# Nanobody mutations against a DUF86 domain-containing protein

The target is a DUF86 domain-containing protein from a Chloroflexota bacterium.

Target sequence: MRPRANKYLRDILDATLLISQFADGKSFAEYESDVLLRSAVERQLTILCEAMAQLSVHDQSLAARITDYDAVIGMRIVLVHRYADLDDRRVWSTITLSLPTLIREVTELLEQG

Starting nanobody, numbered sequentially along the chain: QVQLVETGGGLVQAGGSLRLSCAASGNTSSIYEMGWYRQAPGKQRELVAAISKGGTTTYADSVQGRFTISRDNAKNAVYLQMNSLTPEDTAVYFCNAITLNLSLNPHVRRYWGQGTQVTVSS

Predicted starting complex, target first:
């Protein structure tokens, strides 16, 4: 049992589920035109990416079991420090294509620990 | 509550094919992803293939190009077409479903079928 790593995994999962909730039933056109939705998603992505970074610092081998964990950590930099470089299309691709895998993998890691 | 029933397992010669089917019943509207895992004797259960509600697929490296997962949303069913089978594919295959509750307190649940034996003889 690894209580600190599980906290970070839970934070990742919770943020992921909220993003899924916010984006449910939306198109990219709706996302692109809705400042409130984009702001909510970006906030939860920031939390997700920070929790992934914390997991990686705490237990890199565990973080490496999550698909594209290093790319997720890299997105934190753009979300926090280089927001002018944030690309709505790339964010949308992340939340529509990558979140299913993330939900599955993090859920499995939590069940194992 | 979701119930999963697998069919299609059996004995097949190496190089052969099998098609597994899994039907979901119960609160199926909450199903976010369905998939197949397998467990050989003495080994941990491992992911074989998954397909999300939106159609995104994931495959284990060991089955890429040989297995195809597909989904029939109207029937709440998922299928695994297994081609070019080898003895290393011998395992109990389990259907899996992930449900999301996206209410005020979002949470995830996982459900498993009883498993169906696939045996590939040389």
């Amino acid at each position: 049992m690894r209580p600190r790593a599980n906290k970070y995994l839970r934070d990742i999962l919770d943020a992921t589920l909220l993003i899924s909730q916010f984006a449910d039933g939306k198109s990219f056109a709706e996302y692109e035109s809705d400042v409130l939705l984009r702001s909510a998603v970006e906030r939860q992505l920031t939390i997700l990416c920070e929790a992934m970074a914390q997991l990686s610092v705490h237990d890199q081998s565990l973080a490496a079991r999550i698909t594209d964990y290093d790319a997720v950590i890299g997105m934190r930099i753009v979300l926090v420090h280089r927001y002018a470089d944030l690309d709505d299309r790339r964010v949308w691709s992340t939340i529509t294509l990558s979140l299913p895998t993330l939900i599955r993998e993090v859920t499995e890691l939590l069940e194992q620990g | 509550q979701v119930q999963l029933v697998e069919t299609g397992g059996g004995l097949v010669q190496a190089g052969g094919s099998l098609r597994l089917s899994c039907a979901a019943s119960g609160n199926t509207s909450s199903i976010y992803e369905m998939g197949w895992y397998r467990q050989a004797p003495g080994k941990q259960r491992e992911l074989v293939a998954a397909i999300s509600k939106g159609g995104t697929t994931t495959y284990a490296d060991s089955v890429q190009g040989r297995f195809t997962i597909s989904r029939d949303n109207a029937k709440n069913a998922v299928y695994l077409q297994m081609n070019s089978l080898t003895p290393e594919d011998t395992a109990v295959y389990f259907c899996n479903a992930i449900t999301l509750n996206l209410s005020l307190n979002p949470h995830v649940r996982r459900y498993w079928g009883q498993g169906t034996q696939v045996t590939v003889s040389s």

Every structure and binding outcome described here is a computational prediction, not a measurement.

## 1. T56R

T56R in CDR2 ranks level with the starting design. Threonine and arginine both only graze target T96 and L97, so the added charge finds no partner. Elsewhere, binder P106 gains contact with target Q21, while binder R110 loses its salt bridge to target E108. The start remains the working design.

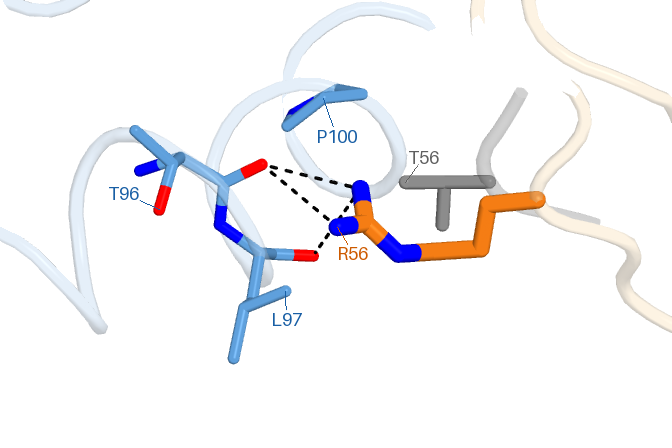
T56R near target T96, L97 and P100, with the old side chain gray, the new one orange and target residues blue. The close-ups each come from a single predicted structure, whose polar contacts are dashed; the text follows the consensus of the predictions, so the two can differ.

## 2. Y32V and A50Y

Combining Y32V in CDR1 with A50Y in CDR2 ranks far lower. In the working design, Y32 rests against target P100 and I103, and A50 just reaches target R104. The variant has no reliable placement, so lost hydrophobic contact and added crowding are both possible causes.

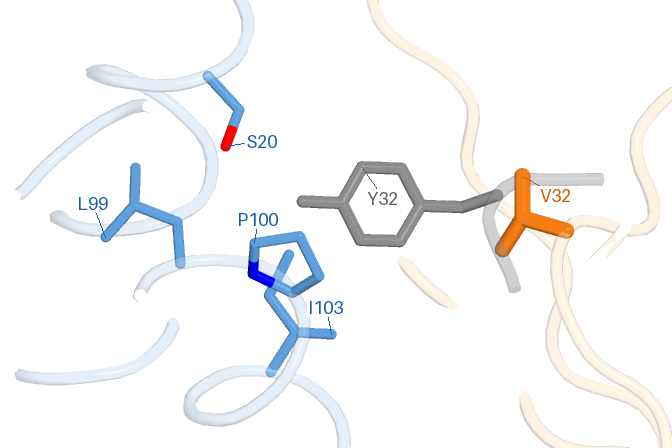
Y32V with target S20, L99, P100 and I103.

## 3. T56V and L100Y

With T56V and the CDR3 mutation L100Y, the nanobody underperforms badly in silico. T56 makes only glancing contact, whereas L100 lies against target L17, where a larger, hydroxyl-bearing ring may fit poorly. The new pose is uncertain, and neither mutation can be singled out.

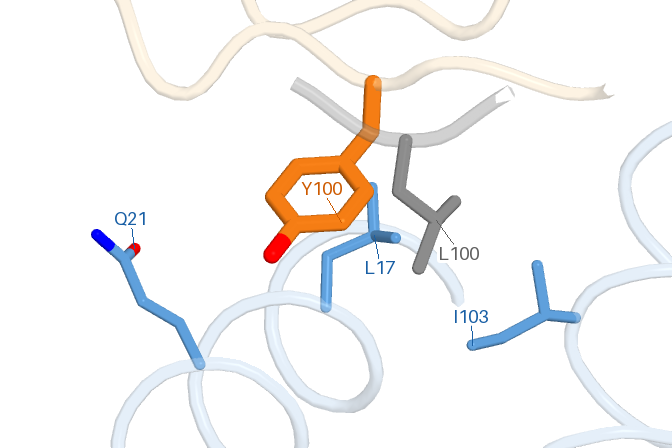
L100Y with target L17, Q21 and I103.

## 4. S103Y

S103Y in CDR3 leaves the ranking essentially unchanged and is not kept. The serine's backbone hydrogen bond to target Q21 gives way to a faint contact from tyrosine. The position apparently tolerates a ring without profiting from it.

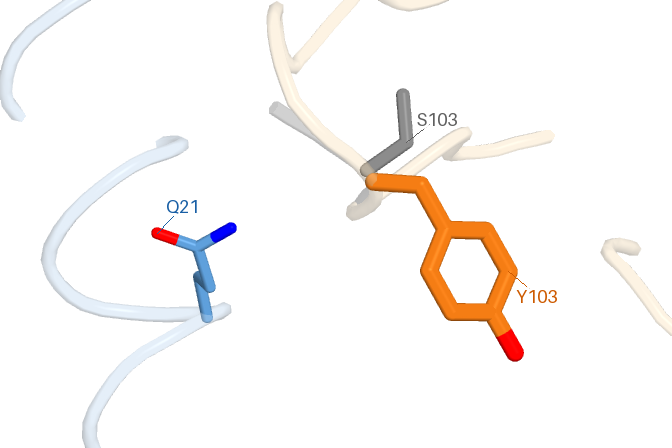
S103Y beside target Q21.

## 5. Y32I and S52V

The Y32I and S52V variant is expected to be a weaker binder. Y32 and CDR2's S52 both contact target P100, and Y32 also covers target I103. No dependable complex emerges, but branched side chains may suit the proline less well than a flat ring and a small serine.

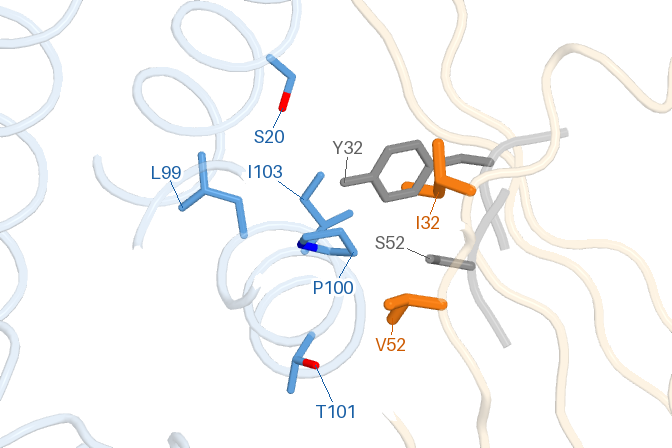
Y32I and S52V with target S20, L99, P100, T101 and I103.

## 6. A50Y

A50Y alone ranks lower. Alanine sits at the fringe of target R104, which binder E33, L47, T58 and I98 already surround. The variant's pose is unresolved, though crowding around this arginine is a plausible explanation.

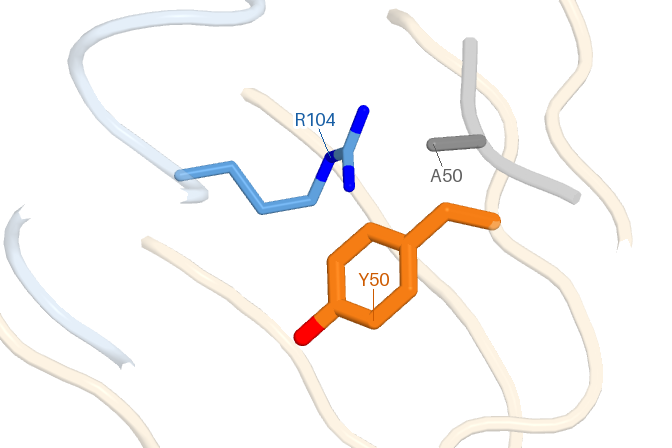
A50Y beside target R104.

## 7. S103A and R110S

Together, the CDR3 mutations S103A and R110S rank much lower. Alanine could in principle retain the backbone bond from S103 to target Q21. Serine cannot reproduce the reach of R110 across target T107 or its salt bridges to target E108 and E111. That makes R110S the likelier cause, though it is not isolated and the pose is unreliable.

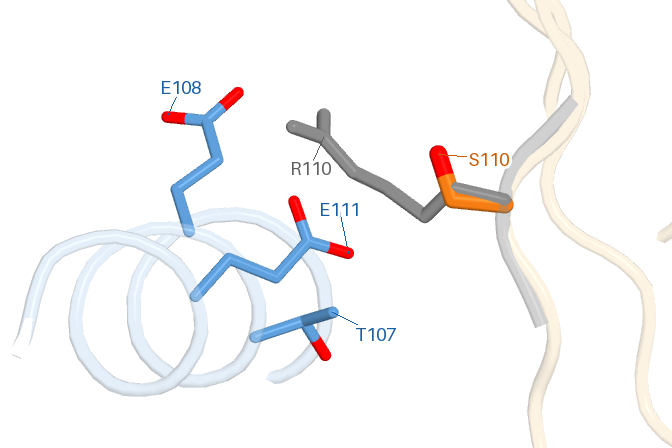
R110S laid onto the earlier design's pose, with target T107, E108 and E111.

## 8. P106W and H107R

A far weaker binder is predicted for P106W with H107R, both in CDR3. P106 sits against target L17, which H107 only brushes. Replacing proline removes a backbone constraint, and both new side chains need more room. Without a credible pose, these effects cannot be separated.

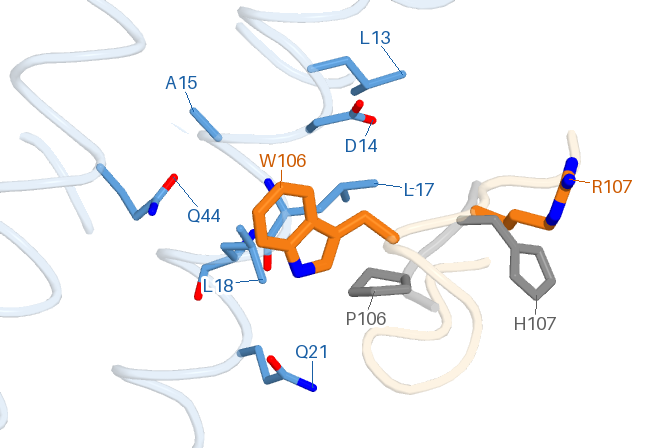
P106W and H107R laid onto the earlier design's pose, with target L13, D14, A15, L17, L18, Q21 and Q44.

## 9. T58I

T58I in CDR2 underperforms by a wide margin in silico. Threonine both leans on target R104 and hydrogen-bonds to it, while isoleucine is larger and lacks the hydroxyl. No firm placement is found, but the result suggests that R104 needs a small polar partner here.

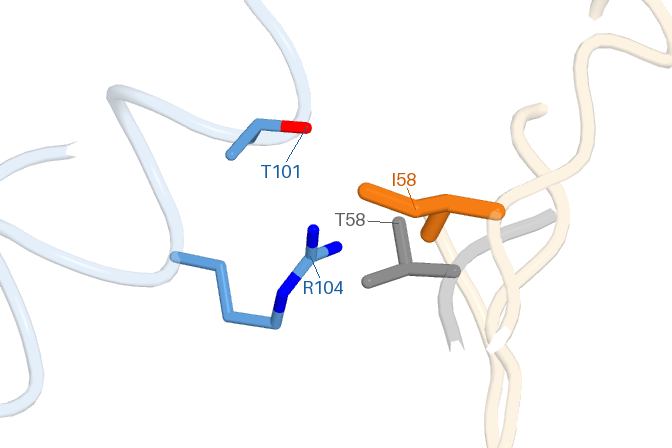
T58I with target T101 and R104.

## 10. L102F and R110S

Pairing L102F in CDR3 with R110S ranks far below the working design. L102 contacts target S20 and Q21, with a backbone hydrogen bond to the latter. The variant's binding mode is unclear. Both large drops involving R110S cast suspicion on the loss of its salt bridges.

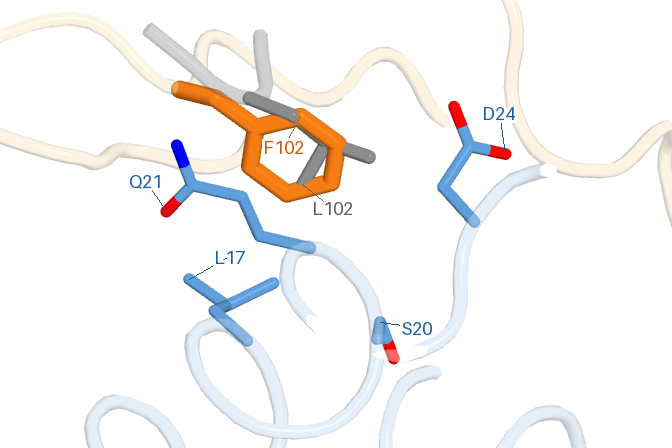
L102F with target L17, S20, Q21 and D24.

## 11. A50W

A50W is expected to be a much weaker binder. Like tyrosine, tryptophan replaces a methyl group near target R104 with a large ring and yields no trustworthy pose. The light contact made by alanine evidently need not mean there is room to fill.

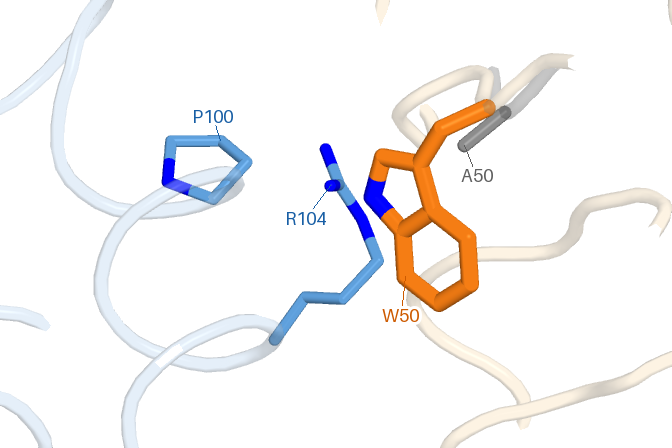
A50W laid onto the earlier design's pose, with target P100 and R104.

## 12. L100R

The ranking falls sharply with L100R. Leucine makes a nonpolar contact with target L17, and arginine would bring a charge to that surface. The variant cannot be placed reliably, but this mismatch would fit the result.

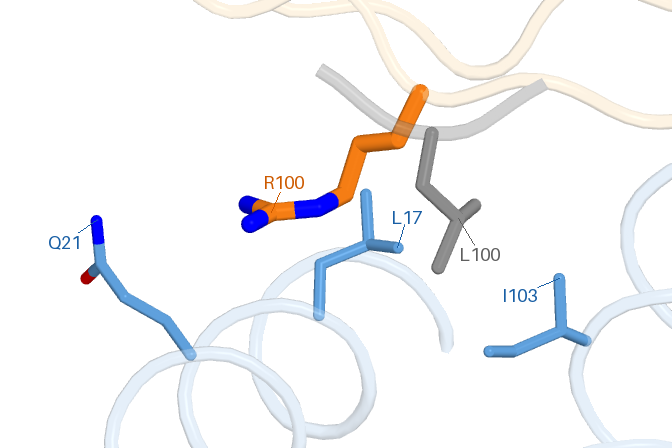
L100R laid onto the earlier design's pose, with target L17, Q21 and I103.

## 13. L100S and V108A

L100S with V108A, also in CDR3, underperforms in silico. L100 covers target L17 and V108 meets target T107, so both mutations trim nonpolar side chains at the interface. The pose is again doubtful, and the share of each mutation is unknown.

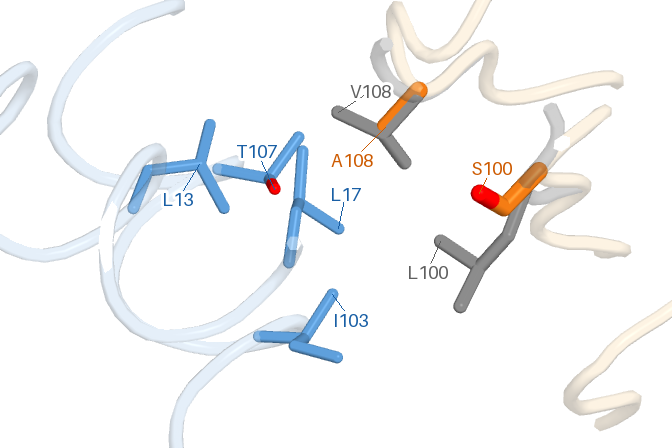
V108A and L100S laid onto the earlier design's pose, with target L13, L17, I103 and T107.

## 14. L102F

On its own, L102F outperforms the start in silico and becomes the working design. Phenylalanine keeps the contacts with target S20 and Q21 and extends to target D24, although the backbone hydrogen bond to Q21 disappears. Binder T56 now hydrogen-bonds to the backbone of target T96 and rests on target L97.

The broader ring probably covers this helix end better. The result also points to R110S as the source of the drop in round 10.

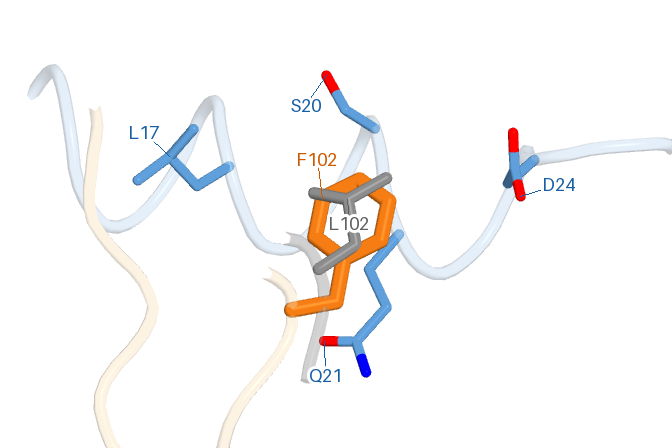
L102F with target L17, S20, Q21 and D24.

## 15. N105R and V108A

Adding N105R and V108A in CDR3 ranks higher, and both are carried forward. N105 has no persistent target contact, and the new arginine lies near target R10, a potentially repulsive neighbor. In the L102F design, V108 contacts target L13, L17, I103 and T107; alanine only skims L17 and T107.

Binder T56 gains target P100, and binder P106 gains target D14. Meanwhile, binder Y37 loses its hydrogen bond and packing with target E108, and binder L100 loses target I103. These contacts do not readily explain the gain, and neither mutation can take sole credit. That V108A is accommodated here makes L100S the likelier problem in round 13.

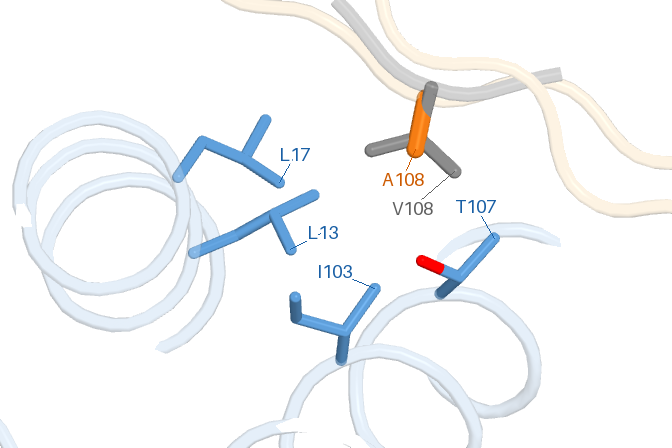
V108A with target L13, L17, I103 and T107.

## 16. T56V

T56V neither outperforms nor underperforms the working design in silico, so threonine stays. Valine retains contact with target P100 but gives up target L97 and the hydrogen bond to the backbone of target T96. That bond appears dispensable.

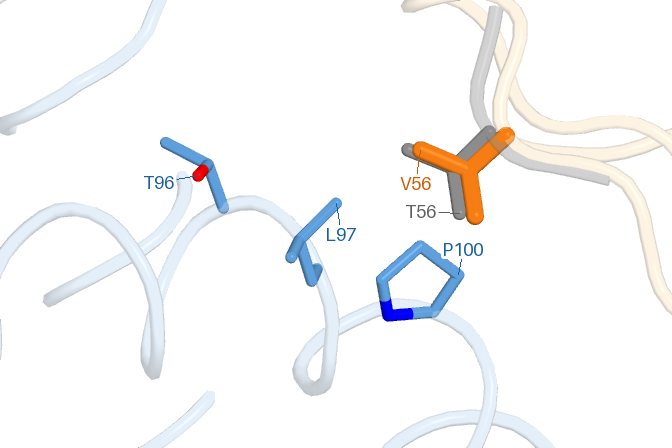
T56V with target T96, L97 and P100.

## 17. T56F and H107L

T56F with H107L is expected to be a weaker binder and is set aside. Phenylalanine still contacts target L97 and P100 but cannot hydrogen-bond to target T96. Leucine, like histidine, hardly reaches target L17. Binder E33 gains packing against target R104, and binder R110 regains its salt bridge to target E108.

Since T56V loses the same hydrogen bond without penalty, the ring's bulk or H107L may be responsible. The contacts do not settle which.

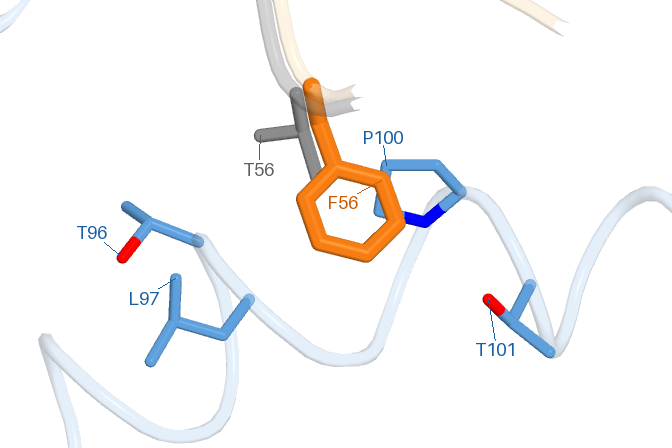
T56F with target T96, L97, P100 and T101.

## 18. L104G and H107S

The CDR3 pair L104G and H107S ranks higher and is kept. Binder position 104 has no lasting target contact before or after, and serine at 107 only grazes target L17, as histidine does. Binder R105 now lies against target D14, while binder P106 loses that contact. Smaller side chains and glycine's flexibility may let the loop bring its arginine to the aspartate, though the mutations are not separated.

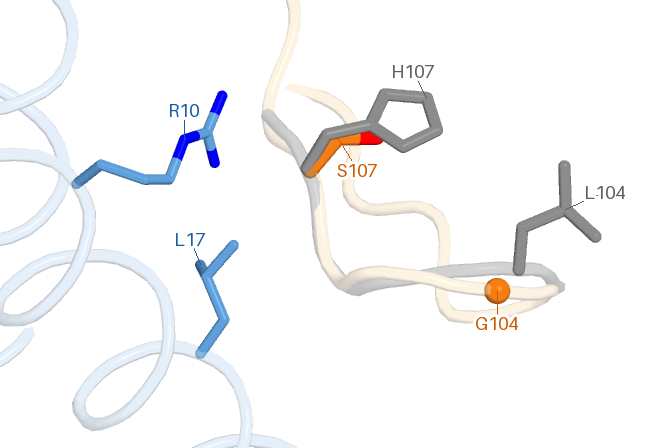
H107S and L104G with target R10 and L17.

## The final design

The best design carries L102F, L104G, N105R, H107S and V108A. It ranks far higher than the start, and its interface is predicted with confidence.

Final sequence: QVQLVETGGGLVQAGGSLRLSCAASGNTSSIYEMGWYRQAPGKQRELVAAISKGGTTTYADSVQGRFTISRDNAKNAVYLQMNSLTPEDTAVYFCNAITLNFSGRPSARRYWGQGTQVTVSS

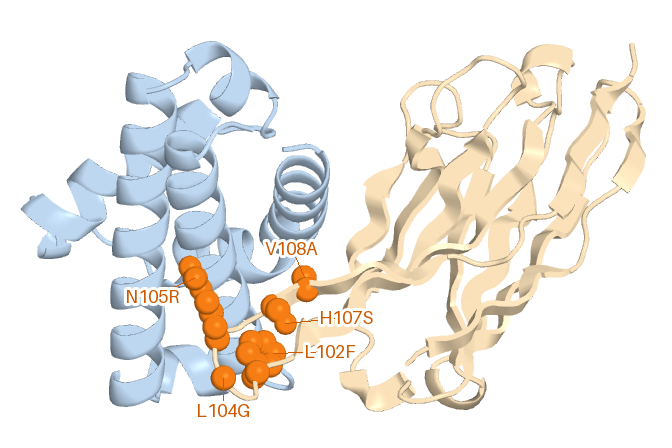
The final complex, with the target pale blue, the binder pale orange and side chains that differ from the start as orange spheres.

## What this target wants

The predictions favor a close, partly polar fit around target R104: a salt bridge from binder E33, a hydrogen bond from T58 and packing from L47 and I98. They favor a small residue at binder position 50 and disfavor isoleucine at 58. Nearby, binder Y32 covers target P100 and I103, with S52 and T56 also on P100. Position 56 tolerates valine, and arginine in the starting design, without gain.

Target L17 is best served in these models by nonpolar side chains, with binder L100, F102 and P106 gathered around it. Phenylalanine at 102, which also meets target Q21, is the only mutation that improves the ranking alone. Arginine at 100 is disfavored, as are the combinations that replace Y32, L100 or P106.

Positive side chains meet the target's acidic residues: binder R110 pairs with target E111, K53 with D24, and R105 with D14 despite the nearby target R10. Of these, R110 has the best support and should stay. Finally, the predictions favor small residues at binder positions 104, 107 and 108, with the caveat that each enters alongside another mutation.